User: What surface of the target, a cyanobacterial Nif11 domain-containing protein, does this nanobody cover?

Target: MSNHSGSRMLSEVITMLRREHCFEHLDKEKQQNLIEEIVHLAGYKYDCNSGEILEEHAEYFEICYCCLAKTSDLESGLCIECR

Starting nanobody: QVQLQESGGGTVQPGGSLKLSCSAAPELTSSISIMGWFRQAPGQEREFVAGIILKGTLTYYADSVKGRFTISRDNAMNAVYLQMNSVKAEDTAVYYCAANRKGNFNWRPERFDYWGQGTQVTVSS

Structure prediction before any mutation:
Amino acid sequence: MSNHSGSRMLSEVITMLRREHCFEHLDKEKQQNLIEEIVHLAGYKYDCNSGEILEEHAEYFEICYCCLAKTSDLESGLCIECR
Amino acid sequence: QVQLQESGGGTVQPGGSLKLSCSAAPELTSSISIMGWFRQAPGQEREFVAGIILKGTLTYYADSVKGRFTISRDNAMNAVYLQMNSVKAEDTAVYYCAANRKGNFNWRPERFDYWGQGTQVTVSS
Repeated sequence: MSNHSGSRMLSEVITMLRREHCFEHLDKEKQQNLIEEIVHLAGYKYDCNSGEILEEHAEYFEICYCCLAKTSDLESGLCIECR
Repeated sequence: QVQLQESGGGTVQPGGSLKLSCSAAPELTSSISIMGWFRQAPGQEREFVAGIILKGTLTYYADSVKGRFTISRDNAMNAVYLQMNSVKAEDTAVYYCAANRKGNFNWRPERFDYWGQGTQVTVSS
């Protein structure tokens, strides 16, 4: 069973950082690369679930939470291949 | 049935190079999100070597192989490669290709959905 508590906590931290405008000084590509690194670390080191981390943040970062495709063409956080 | 297939293993001298390949079965290609390489030496646990997120731009490496190994993919053939350069005796192992379904970006070996049969790499003088 994956680390749901860690995944939800990380999603809430991202919500707080977004509310405080902490990502606005990074261009979109840098934001997306940071999210990719966070997903790797969370899954590898902490057994987290990336969908739980990213589902509410997919459209903000322009990343599909299912496959991590970089696109602004999202519906409910999913790219055309995943919906 | 075979879902991931490795090739390219063999014997190589220390300091030499070897390239491993892994192809995903056609039925997997639309349903997986990451592919990577693990290795297991006798008496050791299976360890992460290198990985990519198929839609991503970044590559990931174990510290022990950084600067020596390179993971890449062939977008047209749905395959990933591990270029092993400057090989050392401690790189001797069975190398496994692995993949996870979409939505699963957990890179721990016990969480990977699909595994190949493995290919032996032996580094000997």

Reply: It covers a helical stretch from Asn33 to Tyr44, neighbouring Asp47 and Ser50, the Cys66 to Lys70 loop, Glu81, Cys82 and the N-terminus. Every structure and outcome here is computed, not measured. Numbering is sequential along each chain, without an antibody scheme. Mutated residues belong to the binder and their partners to the target. The reference is the best design so far.

User: In CDR2, Gly56 grazes Glu36. In CDR3, Arg111 contacts Met1 and forms a salt bridge with Asp47. With Gly56 to Asn and Arg111 to Met, would binding get stronger?

Reply: No, it is predicted to weaken greatly, and no reliable pose emerges. Methionine cannot pair with Asp47's charge, but either mutation could be responsible.

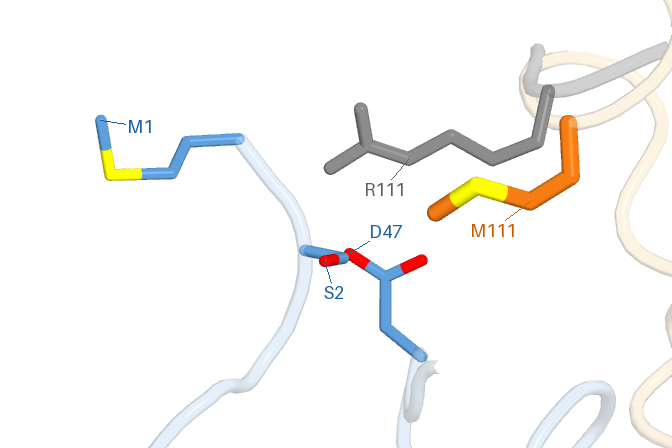
Arg111 to Met, overlaid on the earlier pose by Met1, Ser2 and Asp47, with the old side chain gray, the new orange and target residues blue. Here and below, any dashes link polar atoms that lie close in one sampled model; the description keeps to bonds found in a majority of the models.

User: Ser33 in CDR1 brushes Cys66 and Cys67, while Ile53 in CDR2 rests against Glu36 and Leu68. How would Ser33 to Asn with Ile53 to Val change the interaction?

Reply: It would weaken it sharply in the prediction, leaving the placement uncertain. Shorter valine may pack less well, though its effect is not isolated.

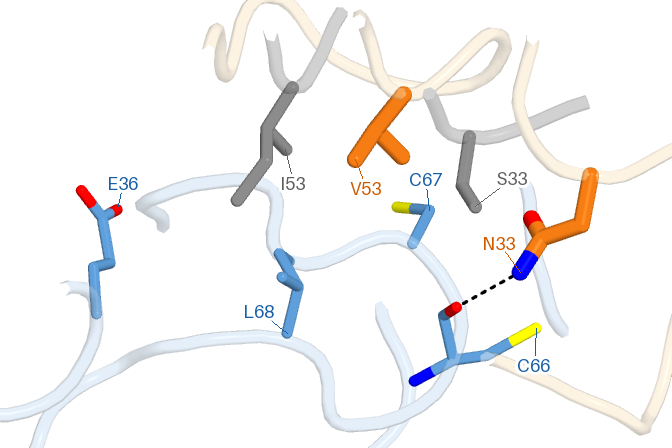
Ile53 to Val and Ser33 to Asn, with target Glu36, Cys66, Cys67 and Leu68.

User: Asn106 in CDR3 lies against Gly43 and hydrogen-bonds to Asp47. Does Asn106 to Gly raise, lower or preserve binding?

Reply: It lowers predicted binding steeply, with no trustworthy pose. Glycine removes the bonding side chain and adds flexibility, which this version of the binder may tolerate poorly.

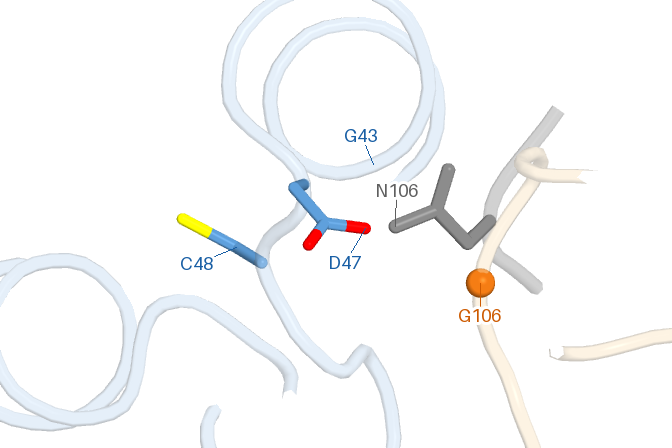
Asn106 to Gly, with target Gly43, Asp47 and Cys48.

User: In CDR3, Gly103 bonds backbone to backbone with Cys66, and Arg108 leans on Asp47. Would Gly103 to Ser with Arg108 to Gly strengthen binding?

Reply: No, modelled binding is far weaker and the pose unresolved. Losing a positive charge beside Asp47 is one possible cause.

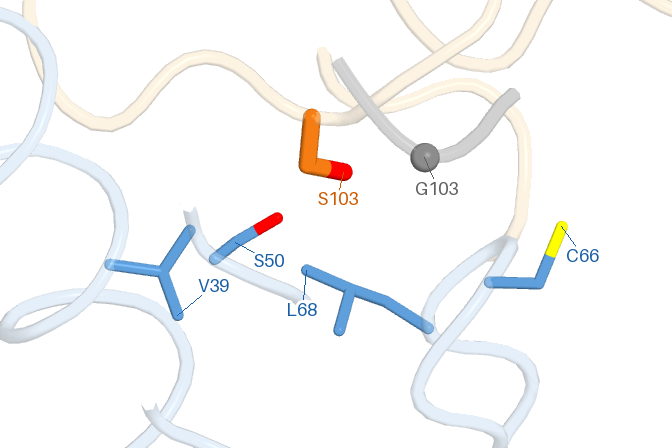
Gly103 to Ser, overlaid on the earlier pose by target Val39, Ser50, Cys66 and Leu68.

User: How would Gly103 to Val alone, at that Cys66 backbone contact, change the interaction?

Reply: It likely wouldn't change it, by the prediction. Valine packs against Cys67 and Leu68, and the binder's Arg108 gains a salt bridge to Asp47. The Cys66 bond and some nearby packing disappear, so gains may offset losses. The starting design remains the reference.

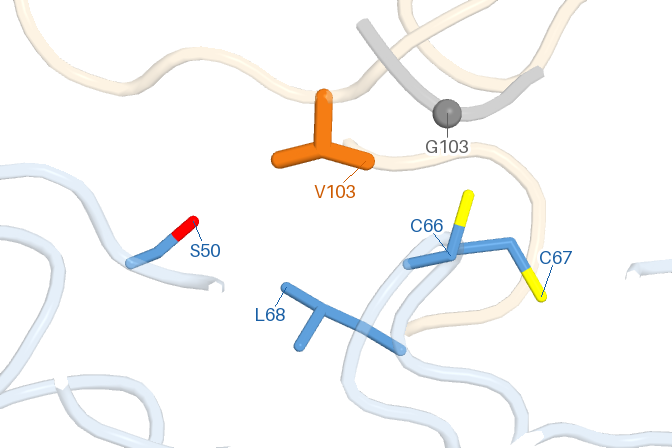
Gly103 to Val, with the old binder overlaid on the new pose by target Ser50, Cys66, Cys67 and Leu68.

User: Neither Ser31 in CDR1 nor Phe112 in CDR3 steadily touches the target. Does Ser31 to Arg with Phe112 to Ile raise, lower or preserve binding?

Reply: It raises predicted binding greatly, and this mutant becomes the reference. Neither new residue makes steady contact, though the binder's Asn106 gains a hydrogen bond to Gly43's backbone. The loops may be better shaped, but the contacts neither explain so large a gain nor show which mutation matters.

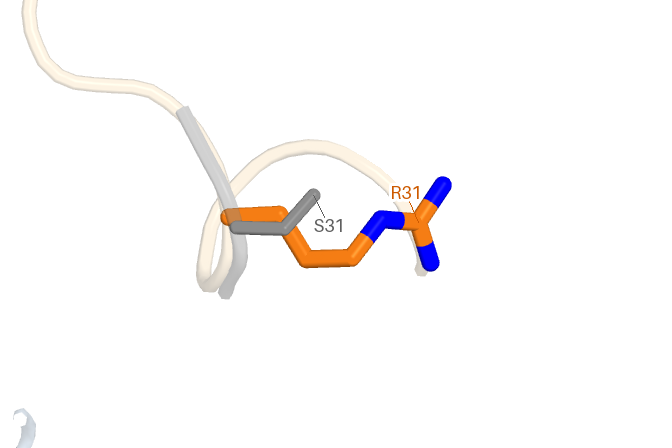
Ser31 to Arg, with no target residue close enough to draw.

User: Asn106 now bonds to both Gly43 and Asp47. If this reference carried Asn106 to Gly, would binding get stronger?

Reply: No, it is expected to stay about the same, so the reference keeps asparagine. Glycine loses both bonds and only skims Gly43. The same mutation badly hurt the starting design, so this side chain's value apparently depends on the rest of the binder.

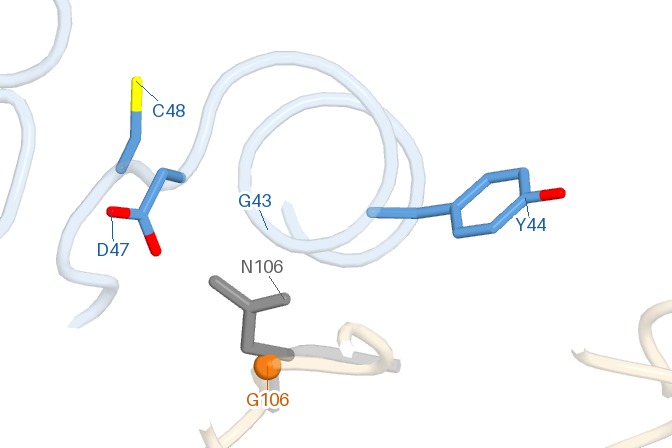
Asn106 to Gly, with target Gly43, Tyr44, Asp47 and Cys48.

User: Ile53 packs against Glu36 and Leu68, and Arg108 against Asp47. How would Ile53 to Pro with Arg108 to Glu change the interaction?

Reply: It would weaken modelled binding severely. Proline touches His40 instead, glutamate hardly reaches Tyr44 or Asp47, and the binder's Leu58 and Tyr60 lose their hydrogen bonds to Glu36. Proline may distort CDR2, while Asp47 may repel the new acid.

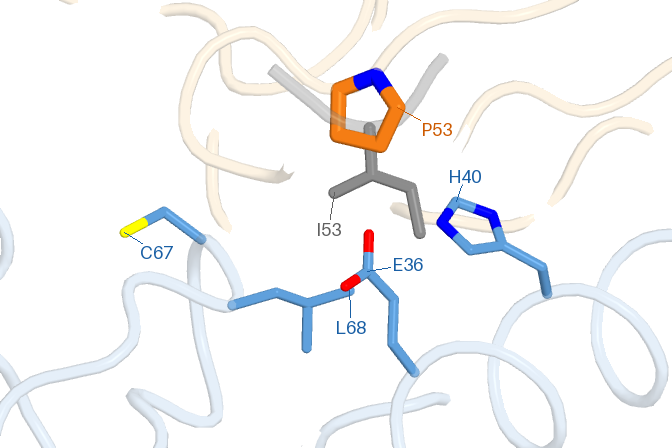
Ile53 to Pro, with target Glu36, His40, Cys67 and Leu68.

User: Lys102 in CDR3 lies along Cys66, Cys67 and Cys82 and pairs with Glu81, as Arg111 does with Asp47. Does Lys102 to Tyr with Arg111 to Ala raise, lower or preserve binding?

Reply: It lowers predicted binding greatly. Tyrosine keeps the cysteine contacts and hydrogen-bonds to Glu81, but alanine makes no steady contact. Losing both salt bridges probably outweighs the one the binder's Arg108 gains with Asp47.

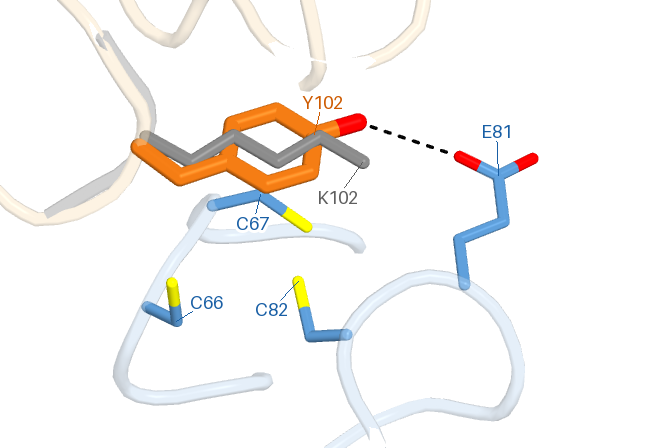
Lys102 to Tyr, with target Cys66, Cys67, Glu81 and Cys82.

User: Would Arg111 to Pro alone, at the contact with Met1 and Asp47, strengthen binding?

Reply: No, it is predicted to weaken. Proline has no lasting hold on either residue, suggesting that arginine's reach and charge matter, although proline could also bend the loop.

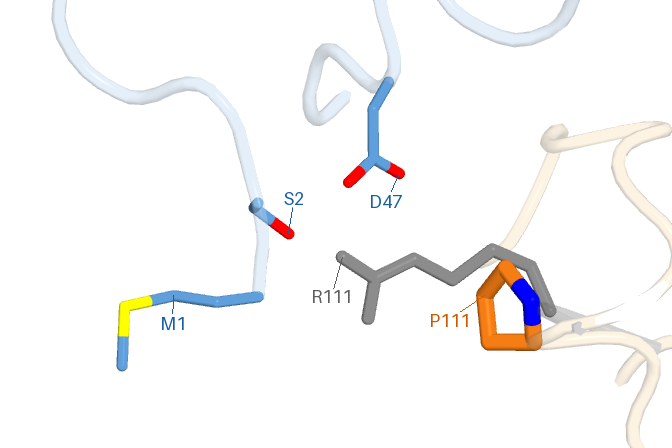
Arg111 to Pro, with target Met1, Ser2 and Asp47.

User: Tyr60 in CDR2 hydrogen-bonds to Glu36 and touches His40, while Gly103's backbone bonds to Ser50 and Cys66. How would Tyr60 to Leu with Gly103 to Thr change the interaction?

Reply: It would weaken it greatly in the model. Leucine retains only His40. Threonine keeps its backbone bonds and adds a hydrogen bond to Asn49, but the binder's Phe105 leaves Cys66 and Cys67, and its Lys102 loses the Glu81 salt bridge. The missing hydroxyl and a shifted CDR3 may both contribute.

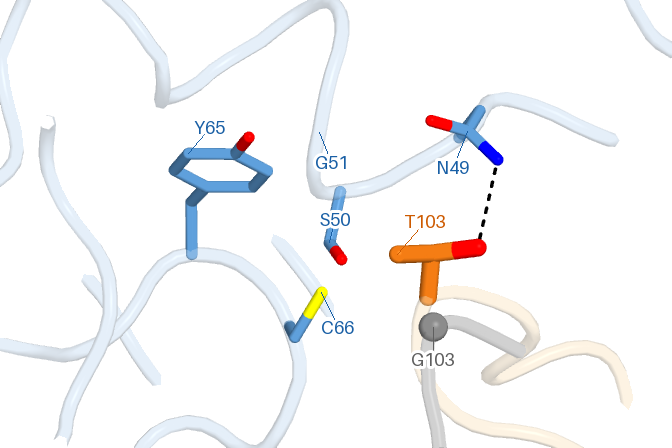
Gly103 to Thr, with target Asn49, Ser50, Tyr65 and Cys66.

User: Ser33 grazes Cys66, and Phe105 in CDR3 nestles among Val39, Ser50, Cys66, Cys67 and Leu68. Does Ser33 to Val with Phe105 to Gly raise, lower or preserve binding?

Reply: It lowers computed binding. Valine reaches Cys67 and Leu68, while glycine offers just a backbone bond to Ser50. Valine probably cannot replace an aromatic ring in this largely hydrophobic patch.

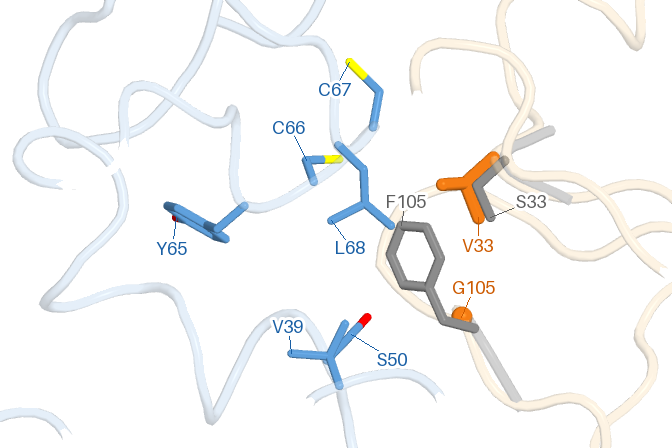
Phe105 to Gly and Ser33 to Val, with target Val39, Ser50, Cys66, Cys67 and Leu68.

User: Thr57 in CDR2 hydrogen-bonds to Asn33, Lys70 and, through its backbone, Glu36. Arg108 rests on Asp47. Would Thr57 to Lys with Arg108 to Glu strengthen binding?

Reply: No, the prediction is weaker. Lysine keeps the backbone bond and pairs with Glu29, but loses threonine's other bonds and sits near positive Lys70. Glutamate moves onto Tyr44. Like charges may work against both mutations.

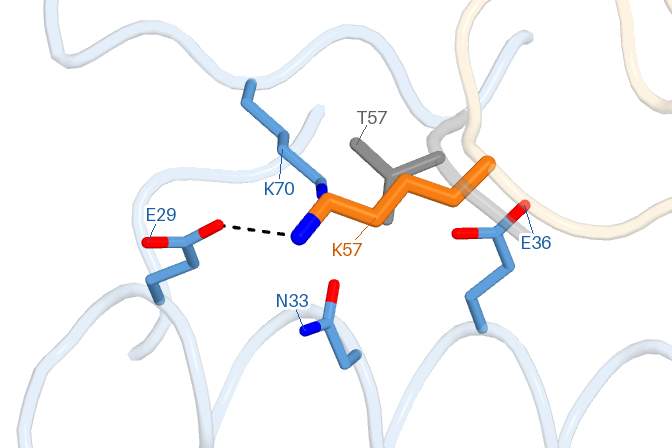
Thr57 to Lys, with target Glu29, Asn33, Glu36 and Lys70.

User: Gly56 skims Glu36, and Lys102 lies along the cysteines to reach Glu81. How would Gly56 to Phe with Lys102 to Ile change the interaction?

Reply: It would weaken predicted binding drastically, with no dependable pose. Isoleucine cannot form the salt bridge, and phenylalanine may strain the CDR2 turn.

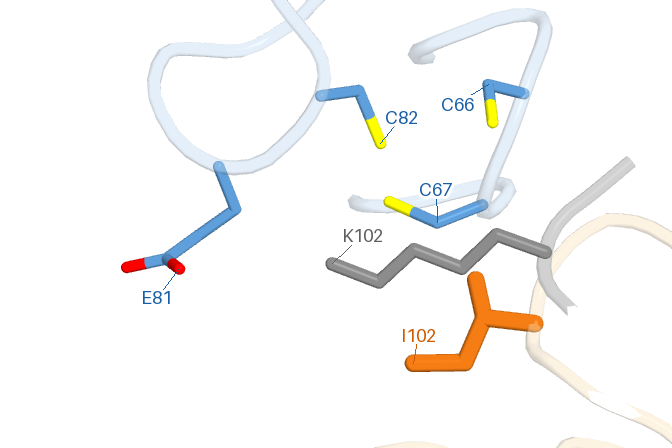
Lys102 to Ile, with target Cys66, Cys67, Glu81 and Cys82.

User: Does Lys102 to Gln alone, at that same site, raise, lower or preserve binding?

Reply: It lowers it in the prediction. Glutamine loses Glu81 and only brushes Cys66 and Cys82. Lysine's length and charge both seem useful.

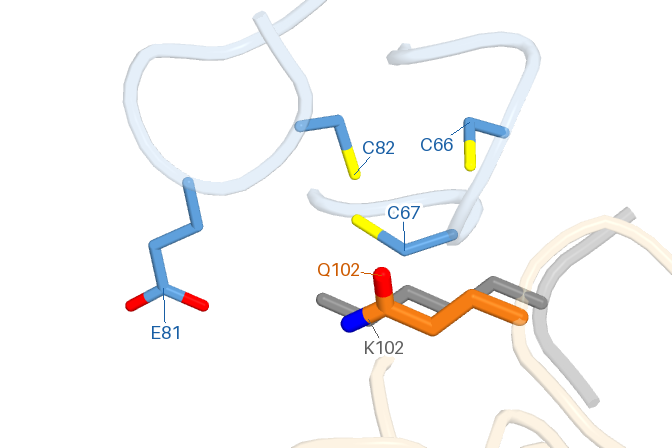
Lys102 to Gln, with target Cys66, Cys67, Glu81 and Cys82.

User: Lys55 in CDR2 also pairs with Glu81, and touches Cys67 and Ala69. Would Lys55 to His strengthen binding?

Reply: No, it is expected to weaken. Histidine keeps the packing but loses the salt bridge, probably because it is shorter and mostly neutral.

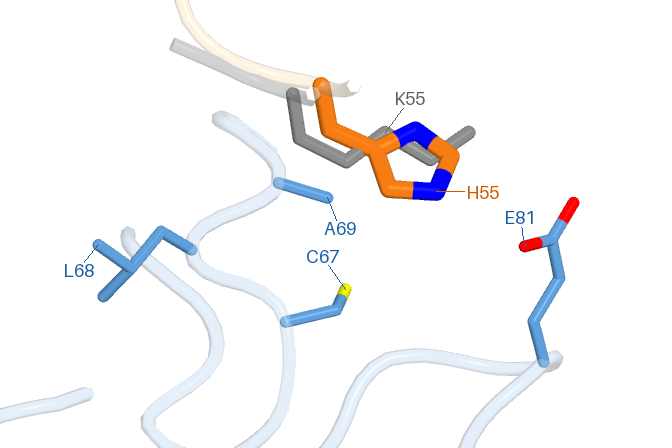
Lys55 to His, with target Cys67, Leu68, Ala69 and Glu81.

User: Leu58 in CDR2 covers Asn33, Glu36 and Glu37. Its backbone bonds to Glu36, as does Tyr60's side chain. How would Leu58 to Arg with Tyr60 to Leu change the interaction?

Reply: It would weaken modelled binding. Arginine gains a salt bridge to Glu37, and leucine touches His40 and Tyr44. However, tyrosine's bond is gone and the binder's Thr57 releases Asn33 and Lys70, which may cost more than the new charge pair provides.

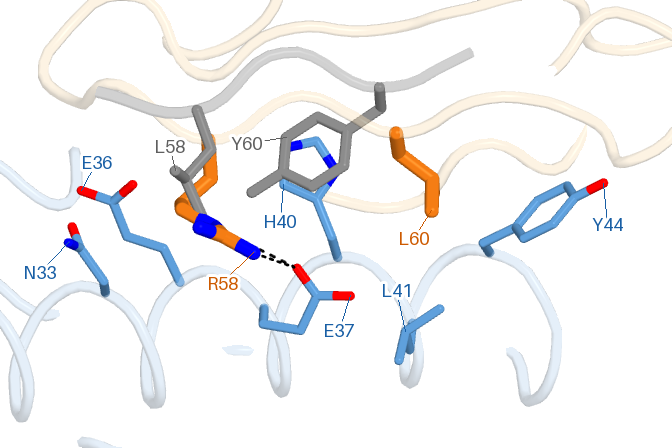
Leu58 to Arg and Tyr60 to Leu, with target Asn33, Glu36, Glu37, His40 and Tyr44.

User: Gly56 scarcely meets Glu36, while Leu58 packs around it and bonds to it. Does Gly56 to Met with Leu58 to Ile raise, lower or preserve binding?

Reply: It lowers predicted binding greatly. Methionine reaches Gln32, Glu36, Leu68 and Lys70. Isoleucine keeps the packing but loses the backbone bond, and the binder's Thr57 loses its hydrogen bonds. Extra bulk or branching may dislodge the loop.

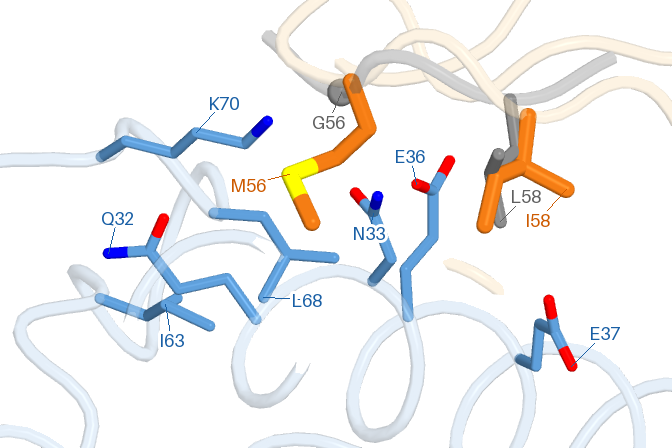
Leu58 to Ile and Gly56 to Met, with target Gln32, Asn33, Glu36, Glu37, Leu68 and Lys70.

User: Glu110 in CDR3 has no steady target contact. Would Glu110 to His strengthen binding?

Reply: Yes, it is predicted to get stronger, and this mutant becomes the reference. Histidine lightly touches Asp47, and the binder's Arg108 gains a hydrogen bond to Lys45's backbone. Removing a negative charge near Asp47 plausibly helps.

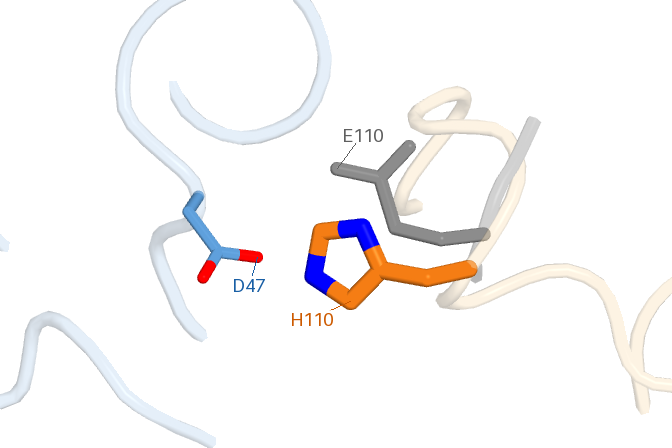
Glu110 to His, with target Asp47.

User: Which design is best overall?

Reply: The one carrying Ser31 to Arg, Phe112 to Ile and Glu110 to His. Its predicted binding is far better than at the start, with moderate confidence in the interface.

Final nanobody: QVQLQESGGGTVQPGGSLKLSCSAAPELTSRISIMGWFRQAPGQEREFVAGIILKGTLTYYADSVKGRFTISRDNAMNAVYLQMNSVKAEDTAVYYCAANRKGNFNWRPHRIDYWGQGTQVTVSS

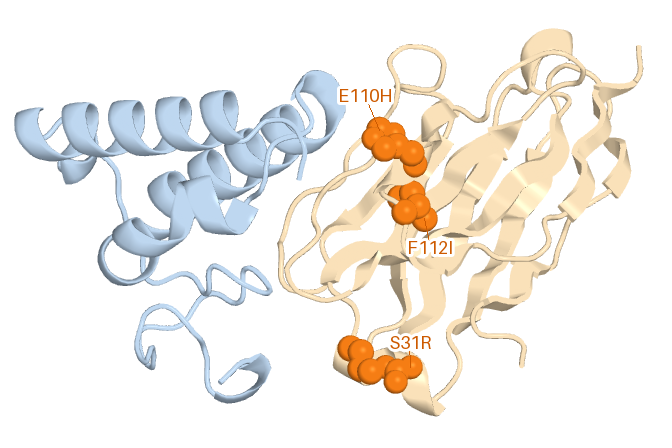
The whole final complex, with the target pale blue, the binder pale orange and the changed side chains as orange spheres.

User: What does this target want from a binder?

Reply: The predictions favor long, positive side chains facing its acids: binder Lys55 and Lys102 at Glu81, and Arg111 at Asp47. Single mutations support each of these.

Paired mutations suggest, less directly, keeping the binder's aromatic Phe105 by Val39 and Leu68, hydrophobic Ile53 and Leu58 beside Glu36, hydrogen-bonding Thr57 and Tyr60, and small Gly56. The binder's Phe48 and Trp107 cover His40 and Tyr44 but are untested, while its positions 103 and 106 tolerate change in some settings.

The predicted gains come from the margins, through Arg31 with Ile112, and His110. The models disfavor acids near Asp47, removing these salt bridges, and trading CDR2's hydrogen bonds for extra packing.